# Side chains at a minibinder's interface with LpxI

The target was the UDP-2,3-diacylglucosamine diphosphatase LpxI from Pseudomonadota.

Target sequence: MGAEGSSGPVAILAGSGEFPLLLADRLAAAGRETRILAFRGFASRAVRARADASVGLLDAKGTLSWLERCGPDCVTLAGGLRRPDPGALLDAYSALRSRAELRAILARGDDNLLRAAIGLLEERGFRLVGLTDLAPELLAPAGALGTRVPDEASLGSVRIGMELLRKLSSFDVGQAAVLAGDRVLAIEGPEGTDRMLARARALRRRGFLRRPERGGVLVKAPKEGQDLRVDLPAIGPRTMVNAARAGLSGVAVASGLSVVLDRAETVRMADRLGLFLFGAAGRGT

Starting binder sequence: MSEEAQILLSMLKDAIDDALDGDDEEDDREVEVYVELILMINESGGDEAGYRQIRRMRRRFRRAKAQ

Computed backbone of the complex, before any changes:
Amino acid sequence: MGAEGSSGPVAILAGSGEFPLLLADRLAAAGRETRILAFRGFASRAVRARADASVGLLDAKGTLSWLERCGPDCVTLAGGLRRPDPGALLDAYSALRSRAELRAILARGDDNLLRAAIGLLEERGFRLVGLTDLAPELLAPAGALGTRVPDEASLGSVRIGMELLRKLSSFDVGQAAVLAGDRVLAIEGPEGTDRMLARARALRRRGFLRRPERGGVLVKAPKEGQDLRVDLPAIGPRTMVNAARAGLSGVAVASGLSVVLDRAETVRMADRLGLFLFGAAGRGT
Amino acid sequence: MSEEAQILLSMLKDAIDDALDGDDEEDDREVEVYVELILMINESGGDEAGYRQIRRMRRRFRRAKAQ
Repeated sequence: MGAEGSSGPVAILAGSGEFPLLLADRLAAAGRETRILAFRGFASRAVRARADASVGLLDAKGTLSWLERCGPDCVTLAGGLRRPDPGALLDAYSALRSRAELRAILARGDDNLLRAAIGLLEERGFRLVGLTDLAPELLAPAGALGTRVPDEASLGSVRIGMELLRKLSSFDVGQAAVLAGDRVLAIEGPEGTDRMLARARALRRRGFLRRPERGGVLVKAPKEGQDLRVDLPAIGPRTMVNAARAGLSGVAVASGLSVVLDRAETVRMADRLGLFLFGAAGRGT
Repeated sequence: MSEEAQILLSMLKDAIDDALDGDDEEDDREVEVYVELILMINESGGDEAGYRQIRRMRRRFRRAKAQ
């Protein structure tokens, strides 16, 4: 008979980006012990420097063994698993010299493999939780988060973008799009949001888009039917910088379904750059 | 070139385009990281032609950034 209670750490299974450490820091500030398992090829150097262990993305036995030793109260997935981190790829190949490992990282997990992995963890008695339970304050609220409010044209673009992302959910595409008026300028592919924004900027600067379209919106939302405990869309201060560089008027995310990394700084950056940041209600009712 | 190197080459081409379109030093560093990785893969695979191709691409990129 095990003792009941709040014993055991929060186990964080960490992918790419800054979110795993921001979550760990938030949980630590709330008095929650954390343990971090880093996925090779995805977790940044900063994440790996603080991680308690590393495993390959498809190494179910290694993950389960570590979790059993960890004895966690609950398990959460944090960070991106759709696109490898270039520095993490270099480090993984330099250390392992394994073409098979490199191929596995470059193939990325798909929704079916992720669902199977979640099922396996739950079958073994691990409690998988999402941000709604762990840190709901990190999810975008509805409405304008900064001082700027989107105008009617921008709200129209947001509605079109949310519908586009919903319709694309059955395809292996990203979680973001850029629109100006009713025109789709870019759809996120495997390159991620920041690279899509750079591509939109590049297209405008090169004059390839001969339309007199100005402004525009970045729209980001999870796929319809996605398990919201994993791979939620995220935005942060860098997103605001890249949106401004792309000449956009603002950023909209699905409210309650999107992570706002470092909300105070993200909102401050939106305000400094003259952008709206908006939580759009009613995704996929 | 190996299948892995070909995938990374596509990513490198995209990274080069992004870096040449702007002046963000993080984009420049990302190009160099992809170059290093592909050079390493081609060298250990004995792909001398692929190795030289990547070195030429790096040289052209660095020259373009210097303009």

All structures and binding effects here were computed, so experiments might show something different.

## Positions along the two binder helices

The binder with D18V was predicted to be a far weaker hit than the running best, at this point the starting sequence. Asp18, in the binder's first helix, had formed a salt bridge with target Arg195. Valine removed the charge, and the design could no longer be placed reliably on the target. In this background, the binder seemed to depend on that ion pair.

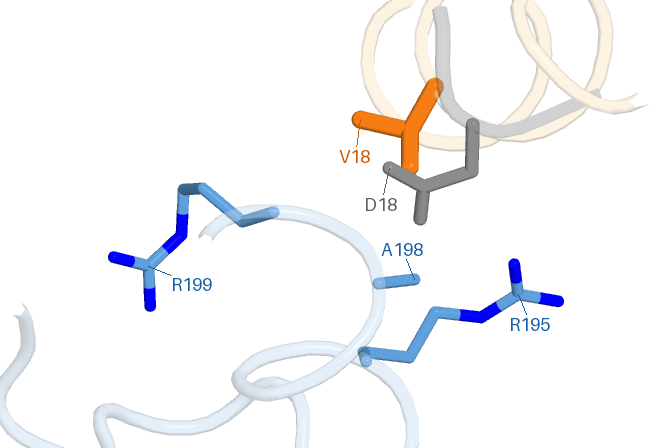
D18V laid onto the earlier pose, with the old side chain gray, the new one orange, and target Arg195, Ala198 and Arg199 blue. Here and below, any dashes link polar atoms that lie close in one sampled model; the text follows the consensus of the predictions, so the two can differ.

Grafting L37I onto the running best greatly loosened its predicted grip. Leu37, in the binder's second helix, had rested against target Leu89, Leu90 and Tyr93, but with isoleucine no convincing bound structure emerged. Isoleucine is also hydrophobic but branches closer to the backbone, a difference in shape that the starting interface apparently could not absorb.

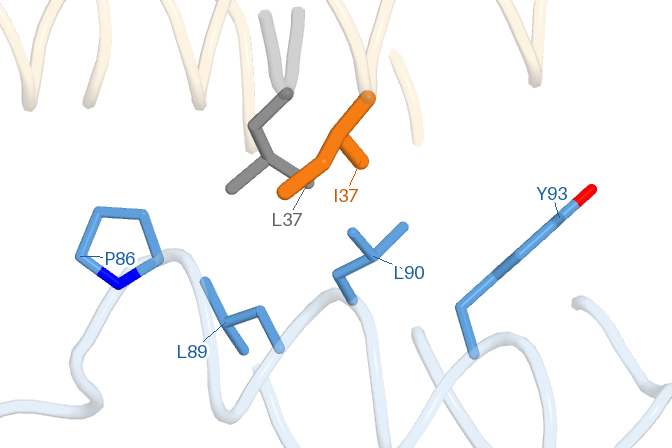
L37I beside target Pro86, Leu89, Leu90 and Tyr93.

The change E30M sharply lowered predicted affinity. Glu30, in the binder's second helix, had lain against target Pro86, whereas the methionine design had no well-defined placement. Methionine can also make nonpolar contact with proline, so that contact alone did not explain the loss.

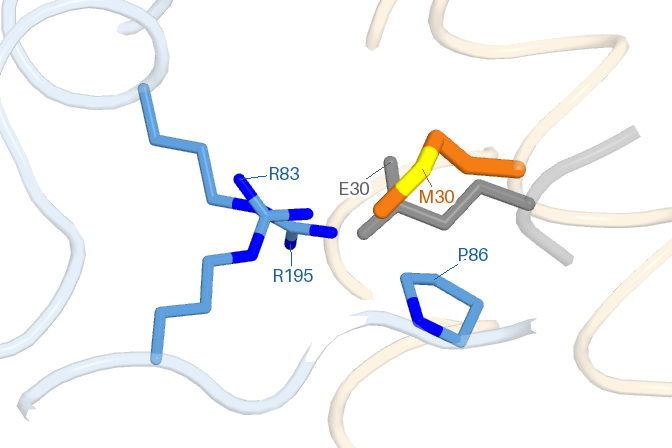
E30M with target Arg83, Pro86 and Arg195.

With S2G, the binder was a weaker predicted hit than the running best. Ser2, in the loop at the binder's N terminus, had only grazed target Arg99, yet glycine left the binding position uncertain. Added backbone flexibility just before the first helix may have mattered more than that faint contact.

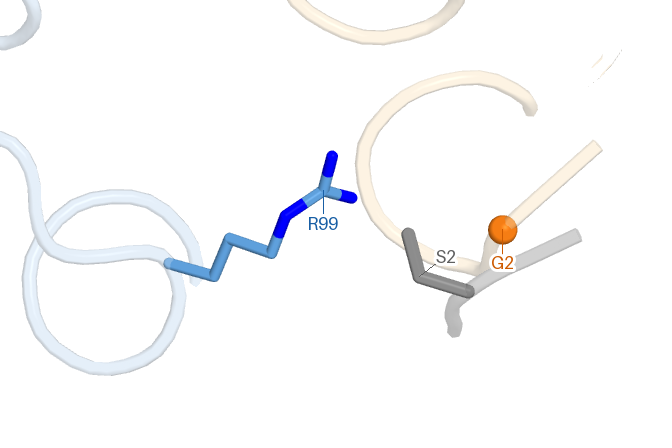
S2G near target Arg99.

Introducing E4R loosened the modelled grip by a wide margin. Glu4, in the binder's first helix, had formed salt bridges with target Arg99 and Arg103 while lying against Leu102, Arg103 and Leu106. No dependable complex was predicted with arginine, probably because it brought positive charge to an already positive patch. The starting sequence remained the running best.

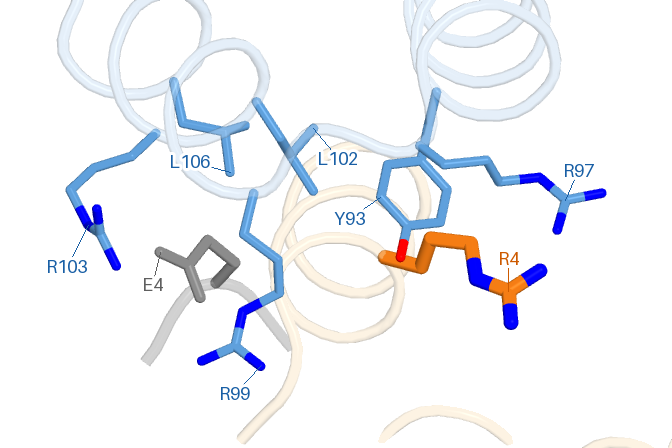
E4R laid onto the earlier pose, among target residues including Arg99, Leu102, Arg103 and Leu106.

## The target surface from Tyr93 to Leu106

The effect of G45D was to raise predicted affinity. Gly45, at the end of the binder's second helix, had made no lasting contact with the target, while aspartate formed a salt bridge with target Arg99. Elsewhere, binder Ser2 gained a hydrogen bond to the same arginine, and binder Met11 settled against target Leu106. The added carboxylate plausibly helped seat this whole end of the binder. This design became the running best.

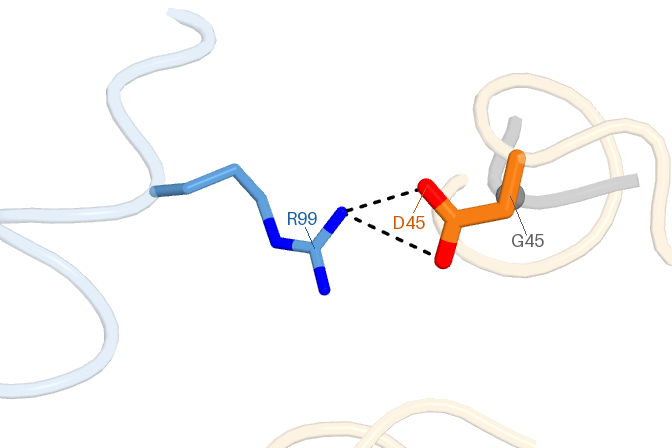
G45D and target Arg99.

The design with E4K was predicted to be a much weaker hit than the new running best. Binder Glu4 had still been paired with target Arg99 and Arg103, and had touched Leu102 and Leu106. Lysine left no trustworthy bound arrangement. Both positive replacements had now fared badly, which suggested that this position needed to complement the target's charge, even with binder Asp45 present.

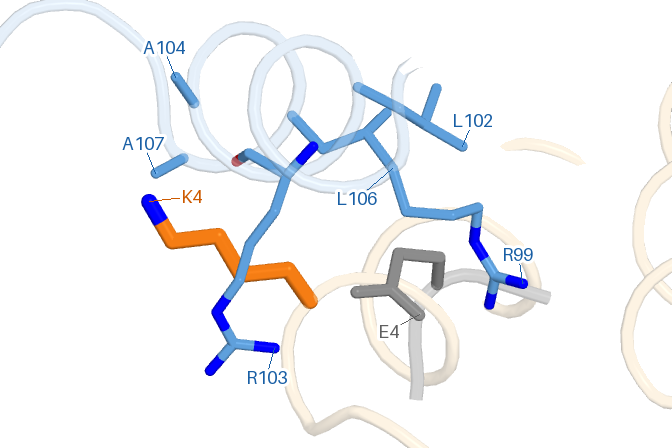
E4K laid onto the earlier pose, with target residues including Arg99, Leu102, Arg103 and Leu106.

Grafting S44D onto the running best improved its computed grip. Ser44, in the binder's second helix, had hydrogen-bonded to target Tyr93 in the starting design but by now only brushed it. Aspartate made a hydrogen bond to Tyr93 and a salt bridge with target Arg97. A carboxylate can accept a bond from a tyrosine hydroxyl while pairing with arginine, which likely explained the gain. S44D was carried forward with G45D.

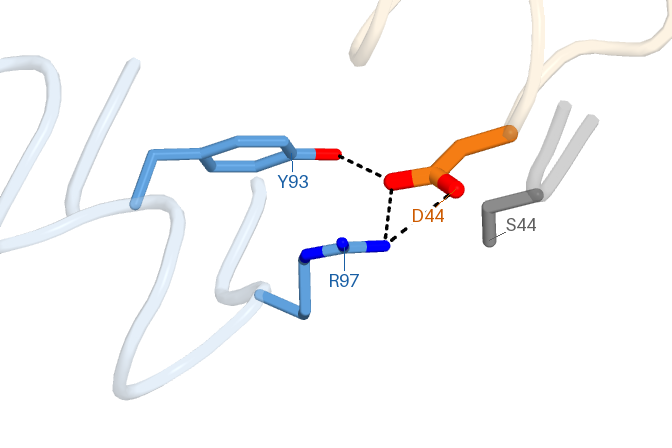
S44D with target Tyr93 and Arg97.

## The target surfaces around Arg195, Arg238 and Pro86

Together, D18R, G22M and Y34A greatly lowered predicted affinity. In the binder's first helix, Arg18 still touched target Arg195, but the salt bridge gave way to a positive charge close to target Arg83, Arg195 and Arg238. In the binder's loop, where Gly22 had had no steady partner, Met22 lay against target Ala198, Asn242 and Arg245, with a backbone hydrogen bond to Arg245. In the second helix, Ala34 lost the contact that binder Tyr34 had made with target Pro86.

Binder Asp21 also gained a backbone hydrogen bond to target Arg201. Charge repulsion and the missing aromatic ring may have outweighed the new contacts, but no single change could be blamed, and none was kept.

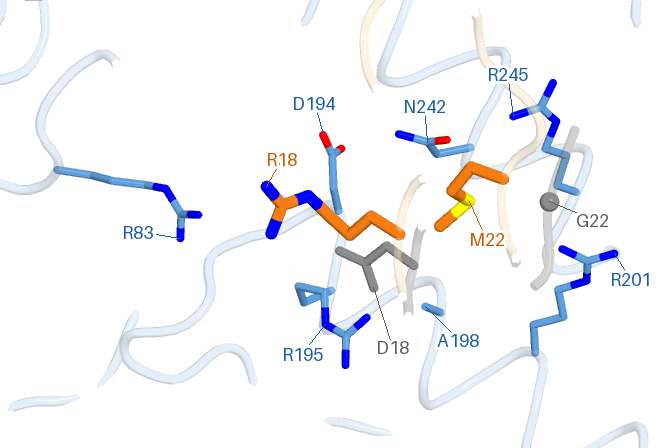
D18R and G22M among target residues including Arg83, Arg195, Ala198, Asn242 and Arg245.

The binder with D18V, now made alongside S44D and G45D, was predicted to be a comparable hit to the running best. Binder Asp18 had lain against target Arg195 and formed a salt bridge with it, while valine touched target Ala198 instead. The same change had been very costly at the start. Perhaps the added aspartates now held the binder well enough for it to trade an ion pair for a small hydrophobic contact. The running best kept Asp18.

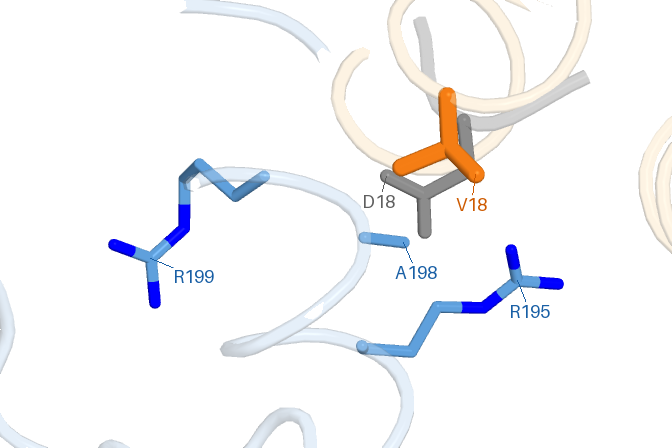
D18V beside target Arg195, Ala198 and Arg199.

Adding D24Y, V33Q and Q67R to the running best tightened its predicted grip. In the binder's loop, Asp24 had formed a salt bridge with target Arg238, and Tyr24 lay against that arginine instead, as aromatic rings often do. In the second helix, binder Gln33 retained valine's contacts with target Pro86 and Leu90, and also reached target Gly87 and hydrogen-bonded to its backbone. At the binder's C terminus, neither Gln67 nor Arg67 engaged the target steadily.

Binder Asp21 gained a backbone hydrogen bond to target Arg245, while binder Glu30 came close to the similarly charged target Asp85. Glutamine's mix of nonpolar contact and hydrogen bonding was a plausible contributor, but the gain could be assigned only to the group. All three changes were carried forward.

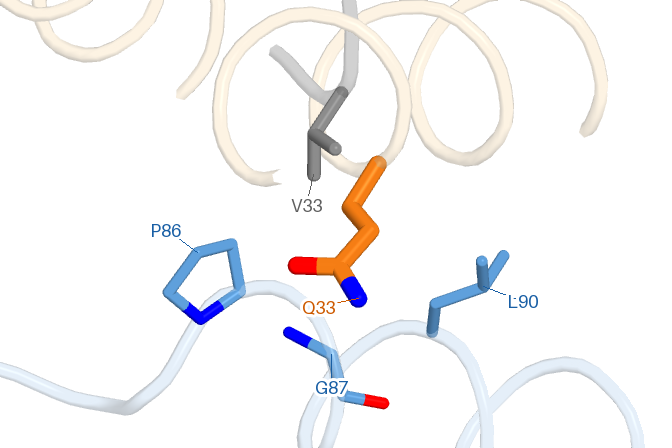
V33Q with target Pro86, Gly87 and Leu90.

## The hydrophobic centre and its charged edges

Applied to this binder, L37I kept predicted affinity about the same. Binder Leu37 had contacted target Leu89, Leu90 and Tyr93, and isoleucine held on to the leucines but lost the tyrosine. As with D18V, a change that had badly hurt the starting design was tolerated, possibly because the interface now had more support elsewhere. Leu37 stayed.

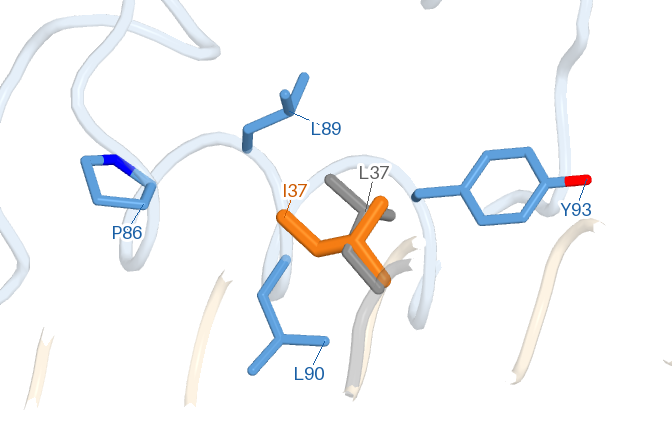
L37I shown with target Pro86, Leu89, Leu90 and Tyr93.

The design with S2E was computed to be about as strong a hit as the running best. Serine and glutamate alike made only glancing contact with target Arg99 from the binder's N-terminal loop. Placing an acid near an arginine apparently added little when no salt bridge formed, and the change was not kept.

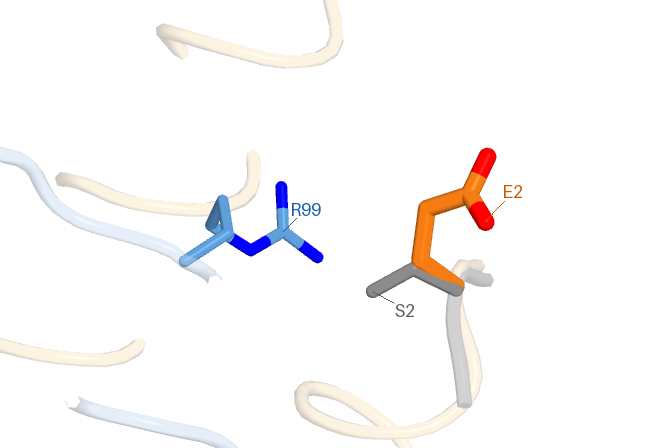
S2E near target Arg99.

Grafting D27E onto the running best left its predicted grip essentially unchanged. Asp27, in the binder's second helix, had formed a salt bridge with target Arg238, and the longer glutamate paired with target Arg245 instead. Binder Glu30 took up a salt bridge with Arg238. Binder Asp18 gained one with target Arg201, along with a backbone hydrogen bond to Arg245, while binder Asp21 lost its own backbone bond to Arg245. The charged network seemed to rearrange without net benefit, and Asp27 stayed.

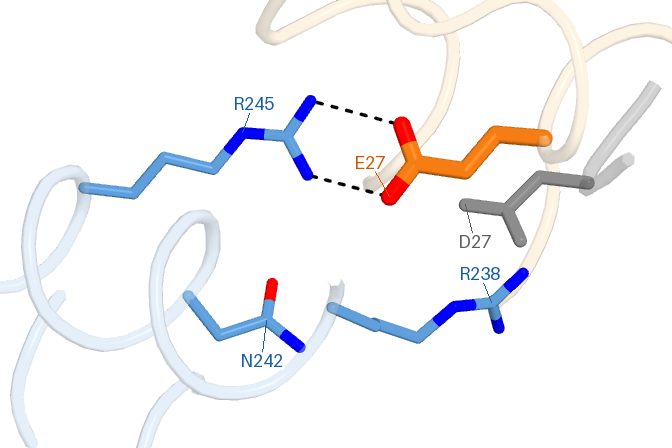
D27E with target Arg238, Asn242 and Arg245.

## The whole interface

The best design overall carried D24Y, V33Q, S44D, G45D and Q67R. It had a confidently modelled interface and was predicted to bind far better than the start.

Final binder sequence: MSEEAQILLSMLKDAIDDALDGDYEEDDREVEQYVELILMINEDDGDEAGYRQIRRMRRRFRRAKAR

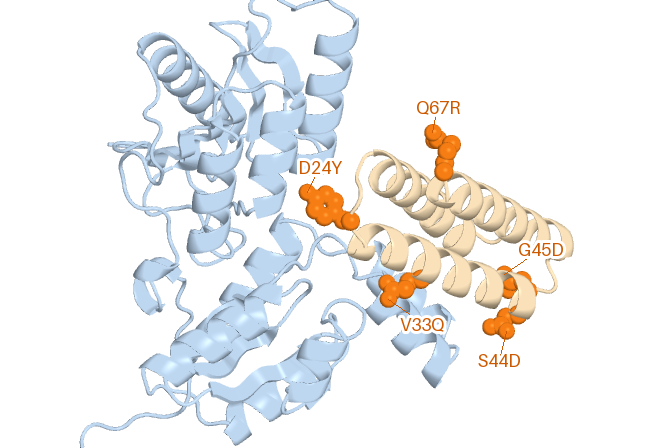
The final complex, with the target pale blue, the binder pale orange, and side chains that differ from the start as orange spheres.

The predictions favored a hydrophobic centre flanked by acidic side chains. In the centre, binder Tyr34, Leu37, Met40 and Ile41 covered a target surface including Pro86, Leu89, Leu90, Tyr93 and Leu102. On one flank, binder Glu4 paired with target Arg103, Asp44 with target Tyr93 and Arg97, and Asp45 with target Arg99. Single changes supported an acid at each of these positions.

On the other flank, binder Asp18, Asp21 and Asp27 paired with target Arg195, Arg201 and Arg238, respectively, although later designs tolerated valine at 18 or glutamate at 27. The binder's aromatic Tyr24 and polar Gln33 were favored only as part of a combined change.

The predictions argued against positive charge at binder position 4 and, less certainly, at 18. In the starting background they also disfavored glycine at 2 and methionine at 30. Aspartate at 18 and leucine at 37 remained the safer choices, since their respective valine and isoleucine replacements were tolerated only after the binder had gained contacts elsewhere.